Nanobody designs against an ACT domain-containing protein

The target is an ACT domain-containing protein from Hyphomicrobiales, possibly a single domain of the full protein. The site combines strands, loops and neighbouring helical surface, and presents both exposed backbone and acidic side chains.

Target sequence: MTGKTSLQDLLASMEPVLIDGEFAFATVDGIPDTIVPLMSFREKEGITIIADIGQLEAAGVAYSFRCRQITLNVHSSLEAVGFLAAITACLSEAGMGVNPISAFYHDHLFIAEQNAAEALARLRALSRQSGV

Starting nanobody: QVQLQESGGGLVQAGGSLRLSCTASGRTSIIGAMGWFRQAPGKDREFVAAIIWNSGVTDNAGSVKGRFTISRDNAKNTVYLQMNSLKPEDTAVYYCAAIQGGPLRDEDRYLYWGQGTQVTVSS

The predicted pose of the binder on its target:
């Protein structure tokens, strides 16, 4: 039961925060100097980036999946088990997809713009349920 | 899968106008932008203009700036290329294309293409 207690502790303390700004996904061969991406990931086809929509448009870069960022304001281990699974299951039950990014200190969720408010509410409810 | 259907090509005298249309169908939710490319006989295909699907921000090649205008009708999933002050050097096959994401001028990033429509400008 110790692993589930650790998961419960992470869920109870995760403190979801909706970050200001509007973001989207794109792919480039090189990141334009005018773009400061939130995330970059090199693939065979190019560099995937998540960036501010205004920066993408100013650089003449088409984009997909207009989204908002929810940061889980807890320091989770990169070796944590089940945390993102619980998050994605919670949102999937409401029919919402999510693009999680596991960064060094926090997990960040990129959620379709129209779903962000509901996603935040559901994550907060999950956190409260886990607090017992 | 996105399908693109072009129309509006033809023969026109120098100084004249044409309006090209391109209607998208299928999984149009994945379209980040639509654009027009052209290929003159014996030349490489070149960028003409593009429009970002959700915002309407446009990019036009220098050779057509001020003469060509790209626009869109969201309700019809259609983009238009209004070509004014046509010159014989505008003679080409014009291709509509769609890109999910990436630099608007990068032809290699456009995954969906129409069959092309011939524009011929006579002197």
């Amino acid at each position: 039961m110790t692993g589930k207690t650790s998961l419960q502790d992470l869920l109870a303390s995760m403190e979801p925060v909706l970050i200001d700004g509007e973001f989207a996904f794109a792919t480039v061969d090189g990141i334009p100097d005018t773009i400061v991406p939130l995330m970059s990931f090199r693939e065979k086809e190019g560099i995937t980036i998540i960036a501010d929509i205004g920066q993408l448009e100013a650089a003449g870069v088409a984009y997909s999946f207009r989204c908002r960022q929810i940061t889980l304001n807890v320091h989770s281990s990169l070796e944590a088990v089940g945390f993102l699974a619980a998050i994605t299951a919670c949102l999937s039950e409401a029919g919402m997809g999510v693009n999680p990014i596991s960064a060094f200190y926090h997990d960040h969720l990129f959620i379709a713009e129209q779903n962000a408010a509901e996603a935040l509410a559901r994550l907060r409810a999950l956190s409260r349920q886990s607090g017992v | 899968q996105v399908q693109l259907q072009e129309s509006g090509g033809g023969l026109v005298q120098a100084g004249g106008s044409l309006r090209l249309s391109c209607t998208a169908s299928g999984r149009t939710s994945i379209i980040g932008a639509m654009g027009w490319f052209r290929q003159a006989p014996g030349k490489d295909r070149e960028f003409v203009a593009a429009i970002i699907w959700n915002s309407g921000v446009t990019d036009n090649a220098g050779s057509v700036k001020g003469r060509f205008t790209i626009s869109r009708d969201n309700a019809k999933n259609t983009v238009y290329l209004q070509m004014n002050s046509l010159k014989p050097e505008d003679t080409a096959v014009y291709y509509c294309a769609a890109i999910q994401g990436g630099p608007l001028r990068d032809e290699d990033r456009y995954l969906y293409w129409g069959q092309g429509t011939q524009v011929t400008v006579s002197s």

Numbering runs sequentially along each chain and follows no antibody scheme. All structures and effects on binding are computed, not measured.

The starting design is the first reference, meaning the best design so far, on which new mutations are made and against which they are judged. Its CDR3 lies along the target loop from Gly60 to Ser64 and also reaches target Thr27, Val28, Asp29 and Glu45. Its CDR2 meets target Glu57 and Tyr63.

Design 1. G32V/R109T is predicted to be severely damaging. In the reference, CDR3 Arg109 forms a salt bridge with target Asp29, rests against Thr27 and hydrogen-bonds to the Glu45 backbone, while CDR1 Gly32 only grazes target Ala62 and Tyr63. Threonine lacks arginine's charge and reach, and valine may crowd CDR1. No reliable bound structure emerges, and either mutation could be responsible.

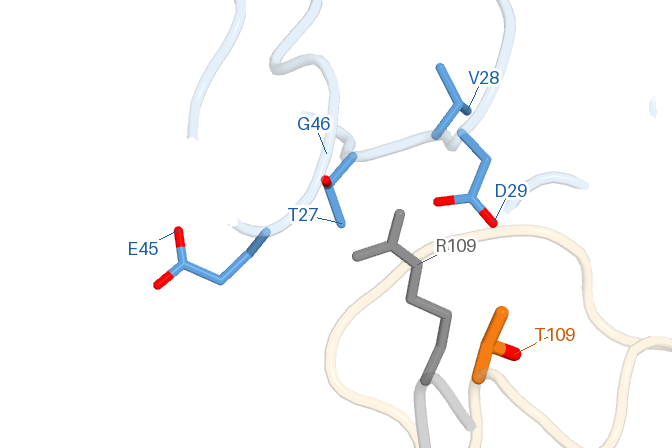
R109T, with the old side chain in gray, the new one in orange, and target Thr27, Val28, Asp29, Glu45 and Gly46 in blue. Each close-up shows one of several predicted models, with close polar atoms joined by dashes; the text follows the consensus of the predictions, so the two can differ.

Design 2. L104P gives a far poorer predicted binder. Leu104 in CDR3 lies against target Gly60 and Ala62 and shares a backbone hydrogen bond with Gly60. Proline has no amide hydrogen to donate and restricts the backbone, so it probably disrupts this pairing, although the modelled complex is too uncertain to show it.

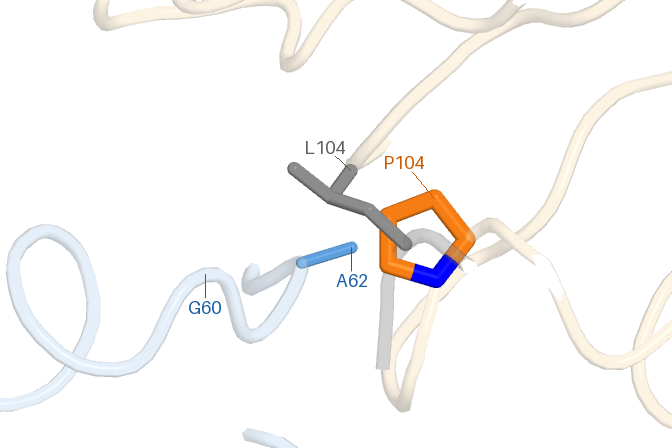
L104P beside target Gly60 and Ala62.

Design 3. With G32I, predicted affinity falls sharply. Binder Gly32 makes only marginal contact with target Ala62 and Tyr63, yet replacing it alone leaves the nanobody without a dependable placement. A branched side chain may not fit here, or CDR1 may need a backbone shape that favors glycine.

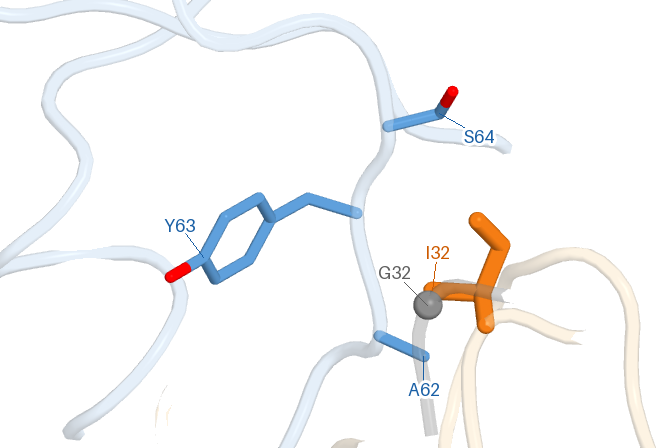
G32I near target Ala62, Tyr63 and Ser64.

Design 4. G102L/R109S is predicted to be very damaging. Gly102 in CDR3 pairs its backbone with that of target Ala62, a close approach that leucine could obstruct. Serine at binder position 109 cannot keep the salt bridge to target Asp29. The new contacts are unresolved, and the two effects cannot be separated.

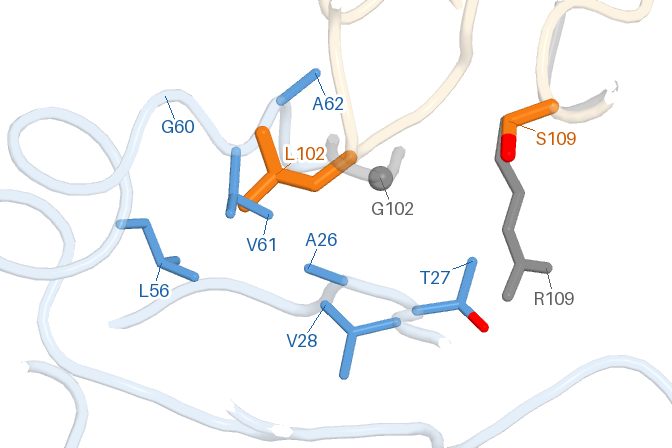
G102L/R109S overlaid on the reference pose, near target Thr27, Val28, Gly60, Val61 and Ala62.

Design 5. Predicted affinity drops steeply with L104F/R109E. Phenylalanine keeps a hydrophobic group at the binder position facing target Gly60 and Ala62, whereas glutamate puts a negative charge where arginine pairs with target Asp29. Repulsion is a plausible cause, but there is no trustworthy complex to inspect and neither mutation is tested alone.

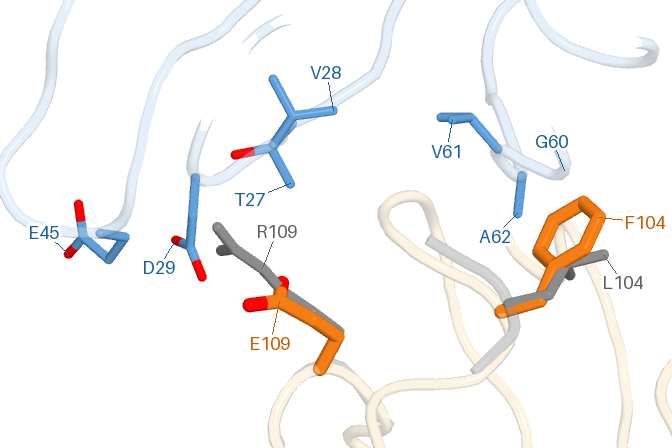
L104F/R109E superimposed on the reference pose, with target Thr27, Asp29, Glu45, Gly60 and Ala62.

Design 6. Q100M/G102E is a much poorer predicted binder. Gln100 in CDR3 bonds to target Ser64 through its backbone, which methionine could in principle still do. Glutamate adds bulk and charge where binder Gly102 meets the backbone of target Ala62. That seems the likelier problem, though the uncertain structure cannot confirm it.

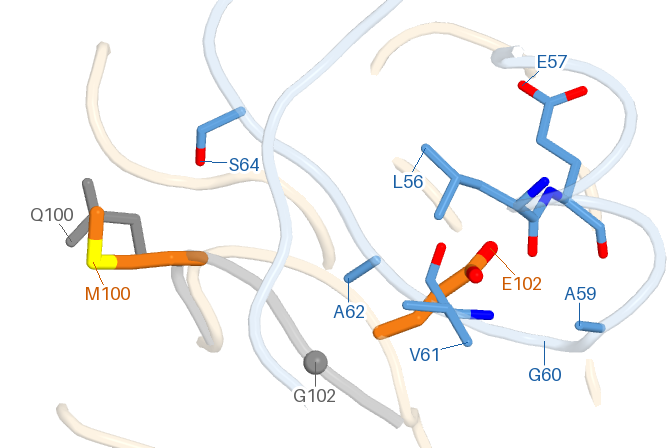
Q100M/G102E laid over the reference pose, beside target Glu57, Gly60, Val61, Ala62 and Ser64.

Design 7. G101Y is predicted to be damaging, though less so than the preceding mutations. Gly101 in CDR3 sits at the edge of contact with target Thr27, Ala62, Tyr63 and Ser64. The mutant has no well-defined binding mode, perhaps because a rigid aromatic ring is too large for the space among these residues.

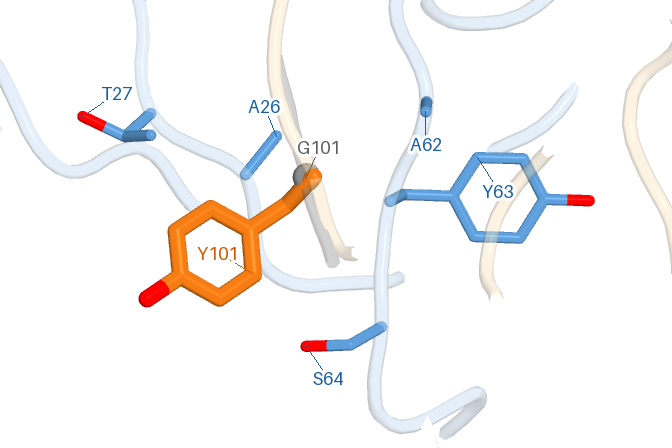
G101Y among target Ala26, Thr27, Ala62, Tyr63 and Ser64.

Design 8. A33G/N54T causes a large fall in predicted affinity. CDR1 Ala33 only brushes target Ala62, and CDR2 Asn54 has similarly faint contact with target Tyr63 and Arg66. These contacts do not explain the loss, and the mutant cannot be placed reliably. A change in the shape of the binder loops is possible.

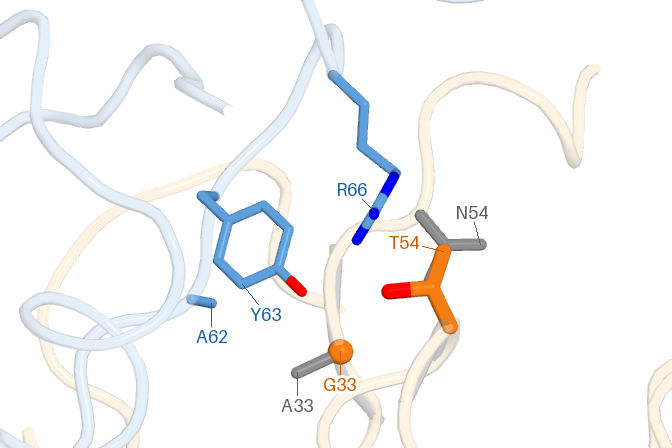
A33G/N54T overlaid on the reference pose, with target Ala62, Tyr63 and Arg66.

Design 9. I30T is predicted to be strongly damaging. Ile30 in CDR1 scarcely reaches target Ser64, and the threonine design yields no convincing complex. Target contacts offer no explanation, although the hydrophobic side chain might support the nanobody's own loops. The starting design remains the reference.

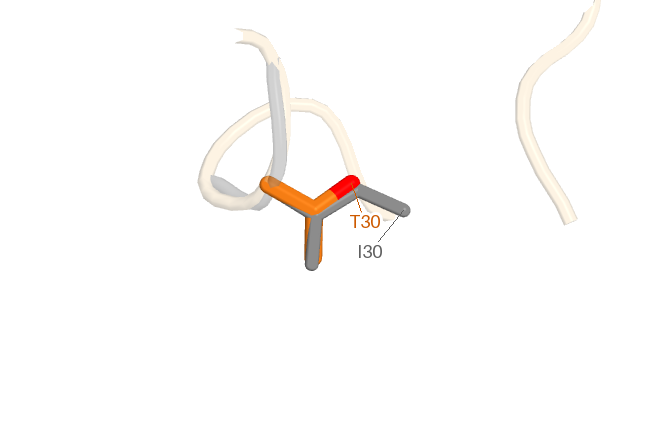
I30T on the reference pose, with no target residue near enough to be drawn.

Design 10. L104Y is predicted to be advantageous and becomes the reference. Like leucine, binder Tyr104 pairs with the backbone of target Gly60 and lies against Gly60 and Ala62, but it also reaches Val61. The broader ring probably covers this loop more fully. The gain comes despite lost packing of binder Pro103 on target Val28 and of binder Arg109 on target Thr27.

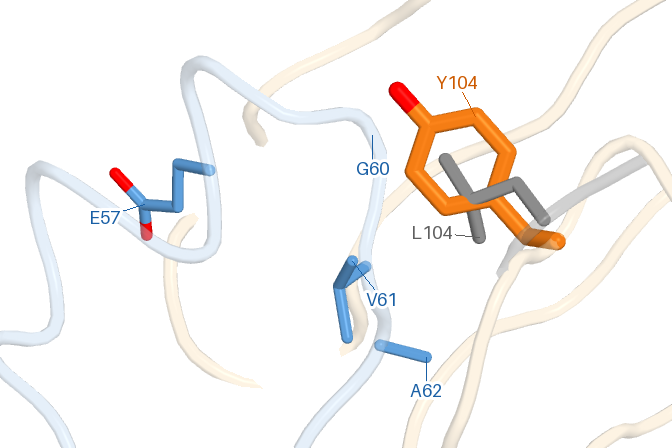
L104Y beside target Glu57, Gly60, Val61 and Ala62.

Design 11. I52L/G102Y is a far poorer predicted binder than the new reference. Ile52 in CDR2 rests on target Glu57 and Tyr63, and leucine's different branching could alter that fit. Tyrosine may block the approach of binder position 102 to target Ala62. No credible complex results. Every Gly102 replacement so far accompanies a large loss, but always alongside another mutation.

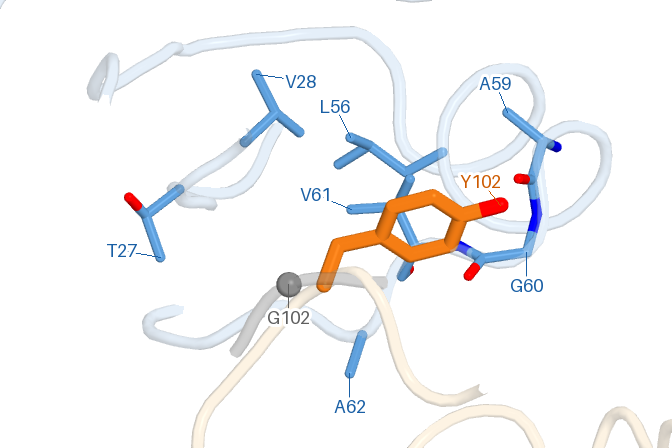
G102Y superimposed on the reference pose, near target Thr27, Val28, Gly60, Val61 and Ala62.

Design 12. With G101S/Y104G, predicted affinity falls far below the reference. Glycine removes the binder ring that covers target Gly60, Val61 and Ala62, and may loosen the backbone that pairs with Gly60. Serine adds a small polar group near target Thr27 and Tyr63. The bound arrangement is unclear, as is serine's own effect.

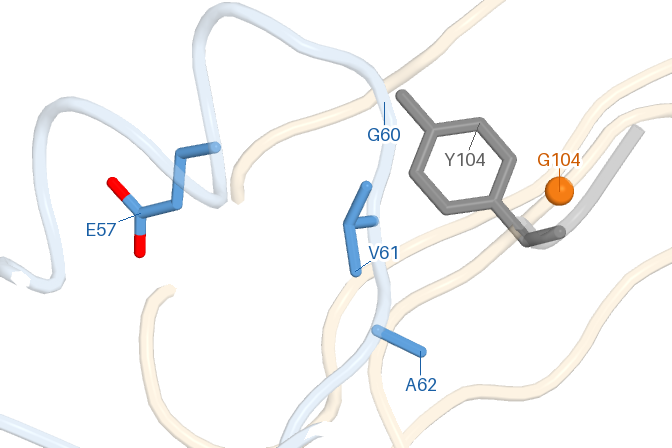
Y104G laid over the reference pose, with target Glu57, Gly60, Val61 and Ala62.

Design 13. S55R/G101N raises predicted affinity, and both mutations join Tyr104 in the reference. In CDR2, Arg55 replaces serine's hydrogen bond to target Glu57 with a salt bridge and packs against Ile53 and Glu57, though it approaches the like charge of target Arg66. Where glycine made little contact, binder Asn101 hydrogen-bonds to target Ser64 and the backbones of Phe25 and Thr27, and fits against Ala26, Thr27 and Tyr63. A compact amide appears to suit a space that tyrosine does not. Meanwhile, binder Ile52 loses contact with target Glu57, and binder Arg109 loses its bond to target Glu45. Either mutation, or both, may supply the gain.

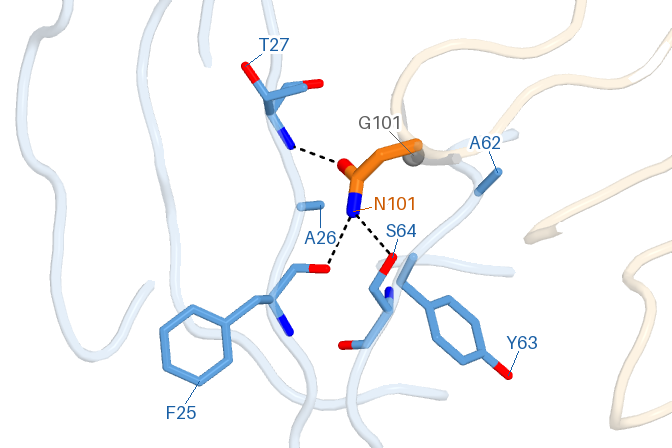
G101N among target Phe25, Ala26, Thr27, Ala62, Tyr63 and Ser64.

Design 14. P103L is predicted to be tolerated, with affinity about unchanged, and is not carried forward. Pro103 in CDR3 only skims target Thr27, Val28, Gly60 and Val61. Leucine makes firmer contact with target Val61, but binder Asn101 loses its hydrogen bond to target Ser64, so the changes may cancel.

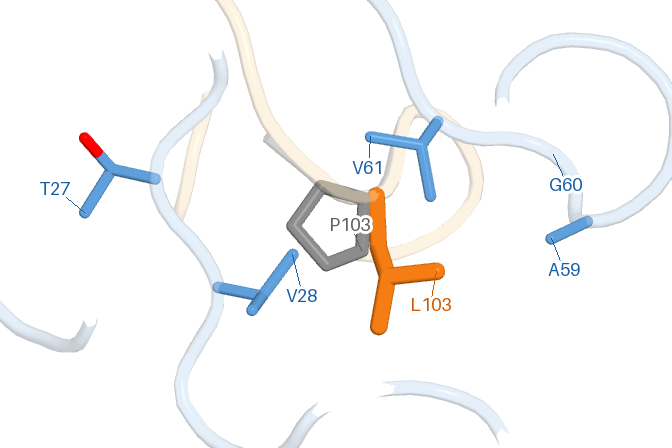
P103L near target Thr27, Val28, Ala59, Gly60 and Val61.

Design 15. N54Y/Y104L is a better predicted binder and becomes the reference. In CDR2, Asn54 has no persistent target contact, whereas Tyr54 lies against target Tyr63 and Arg66, whose flat groups suit an aromatic ring. The restored binder Leu104 keeps the bond and packing with target Gly60, and contacts Ala62 in place of Val61. Binder Ile52 regains target Glu57, binder Arg109 regains the target Glu45 backbone, and binder Arg55 is no longer close to target Arg66. Since tyrosine outperforms leucine at 104 in design 10, Tyr54 is a plausible source of the gain, but no design isolates it.

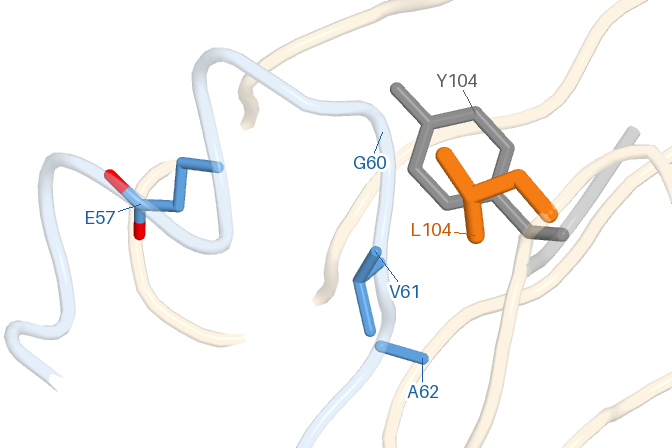
Y104L beside target Glu57, Gly60, Val61 and Ala62.

Design 15 is the best overall. It differs from the start by N54Y/S55R/G101N and is a far better predicted binder, with a confidently modelled interface.

Final sequence: QVQLQESGGGLVQAGGSLRLSCTASGRTSIIGAMGWFRQAPGKDREFVAAIIWYRGVTDNAGSVKGRFTISRDNAKNTVYLQMNSLKPEDTAVYYCAAIQNGPLRDEDRYLYWGQGTQVTVSS

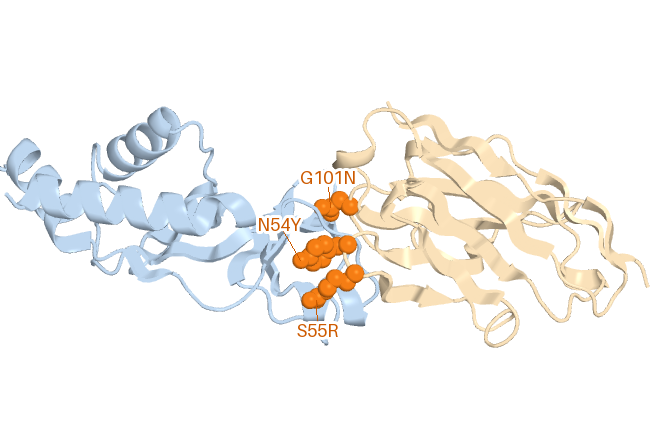
The whole final complex, with the target in pale blue, the binder in pale orange and the side chains that differ from the start as orange spheres.

Against this target, the predictions favor a CDR3 whose backbone at positions 100, 102 and 104 hydrogen-bonds to target Ser64, Ala62 and Gly60, respectively. The better designs keep glycine at 102 and leucine or tyrosine at 104. A compact polar side chain, asparagine, at binder position 101 links target Thr27 and Ser64, while position 103 accepts proline or leucine. Binder Arg109 supplies a long, positive partner for target Asp29. In CDR2, the favored combination has Ile52 and Val57 against target Glu57, Arg55 pairing with its charge, and an aromatic Tyr54 on target Tyr63 and Arg66.

Single mutations in the binder argue against proline at 104, tyrosine at 101, isoleucine at 32 and threonine at 30, so sparse target contact does not make a position free to change. Less directly, because the evidence comes from paired mutations, the predictions also disfavor adding bulk at 102, stripping the side chain from 104, combining Gly33 with Thr54, and removing or reversing the positive charge at 109.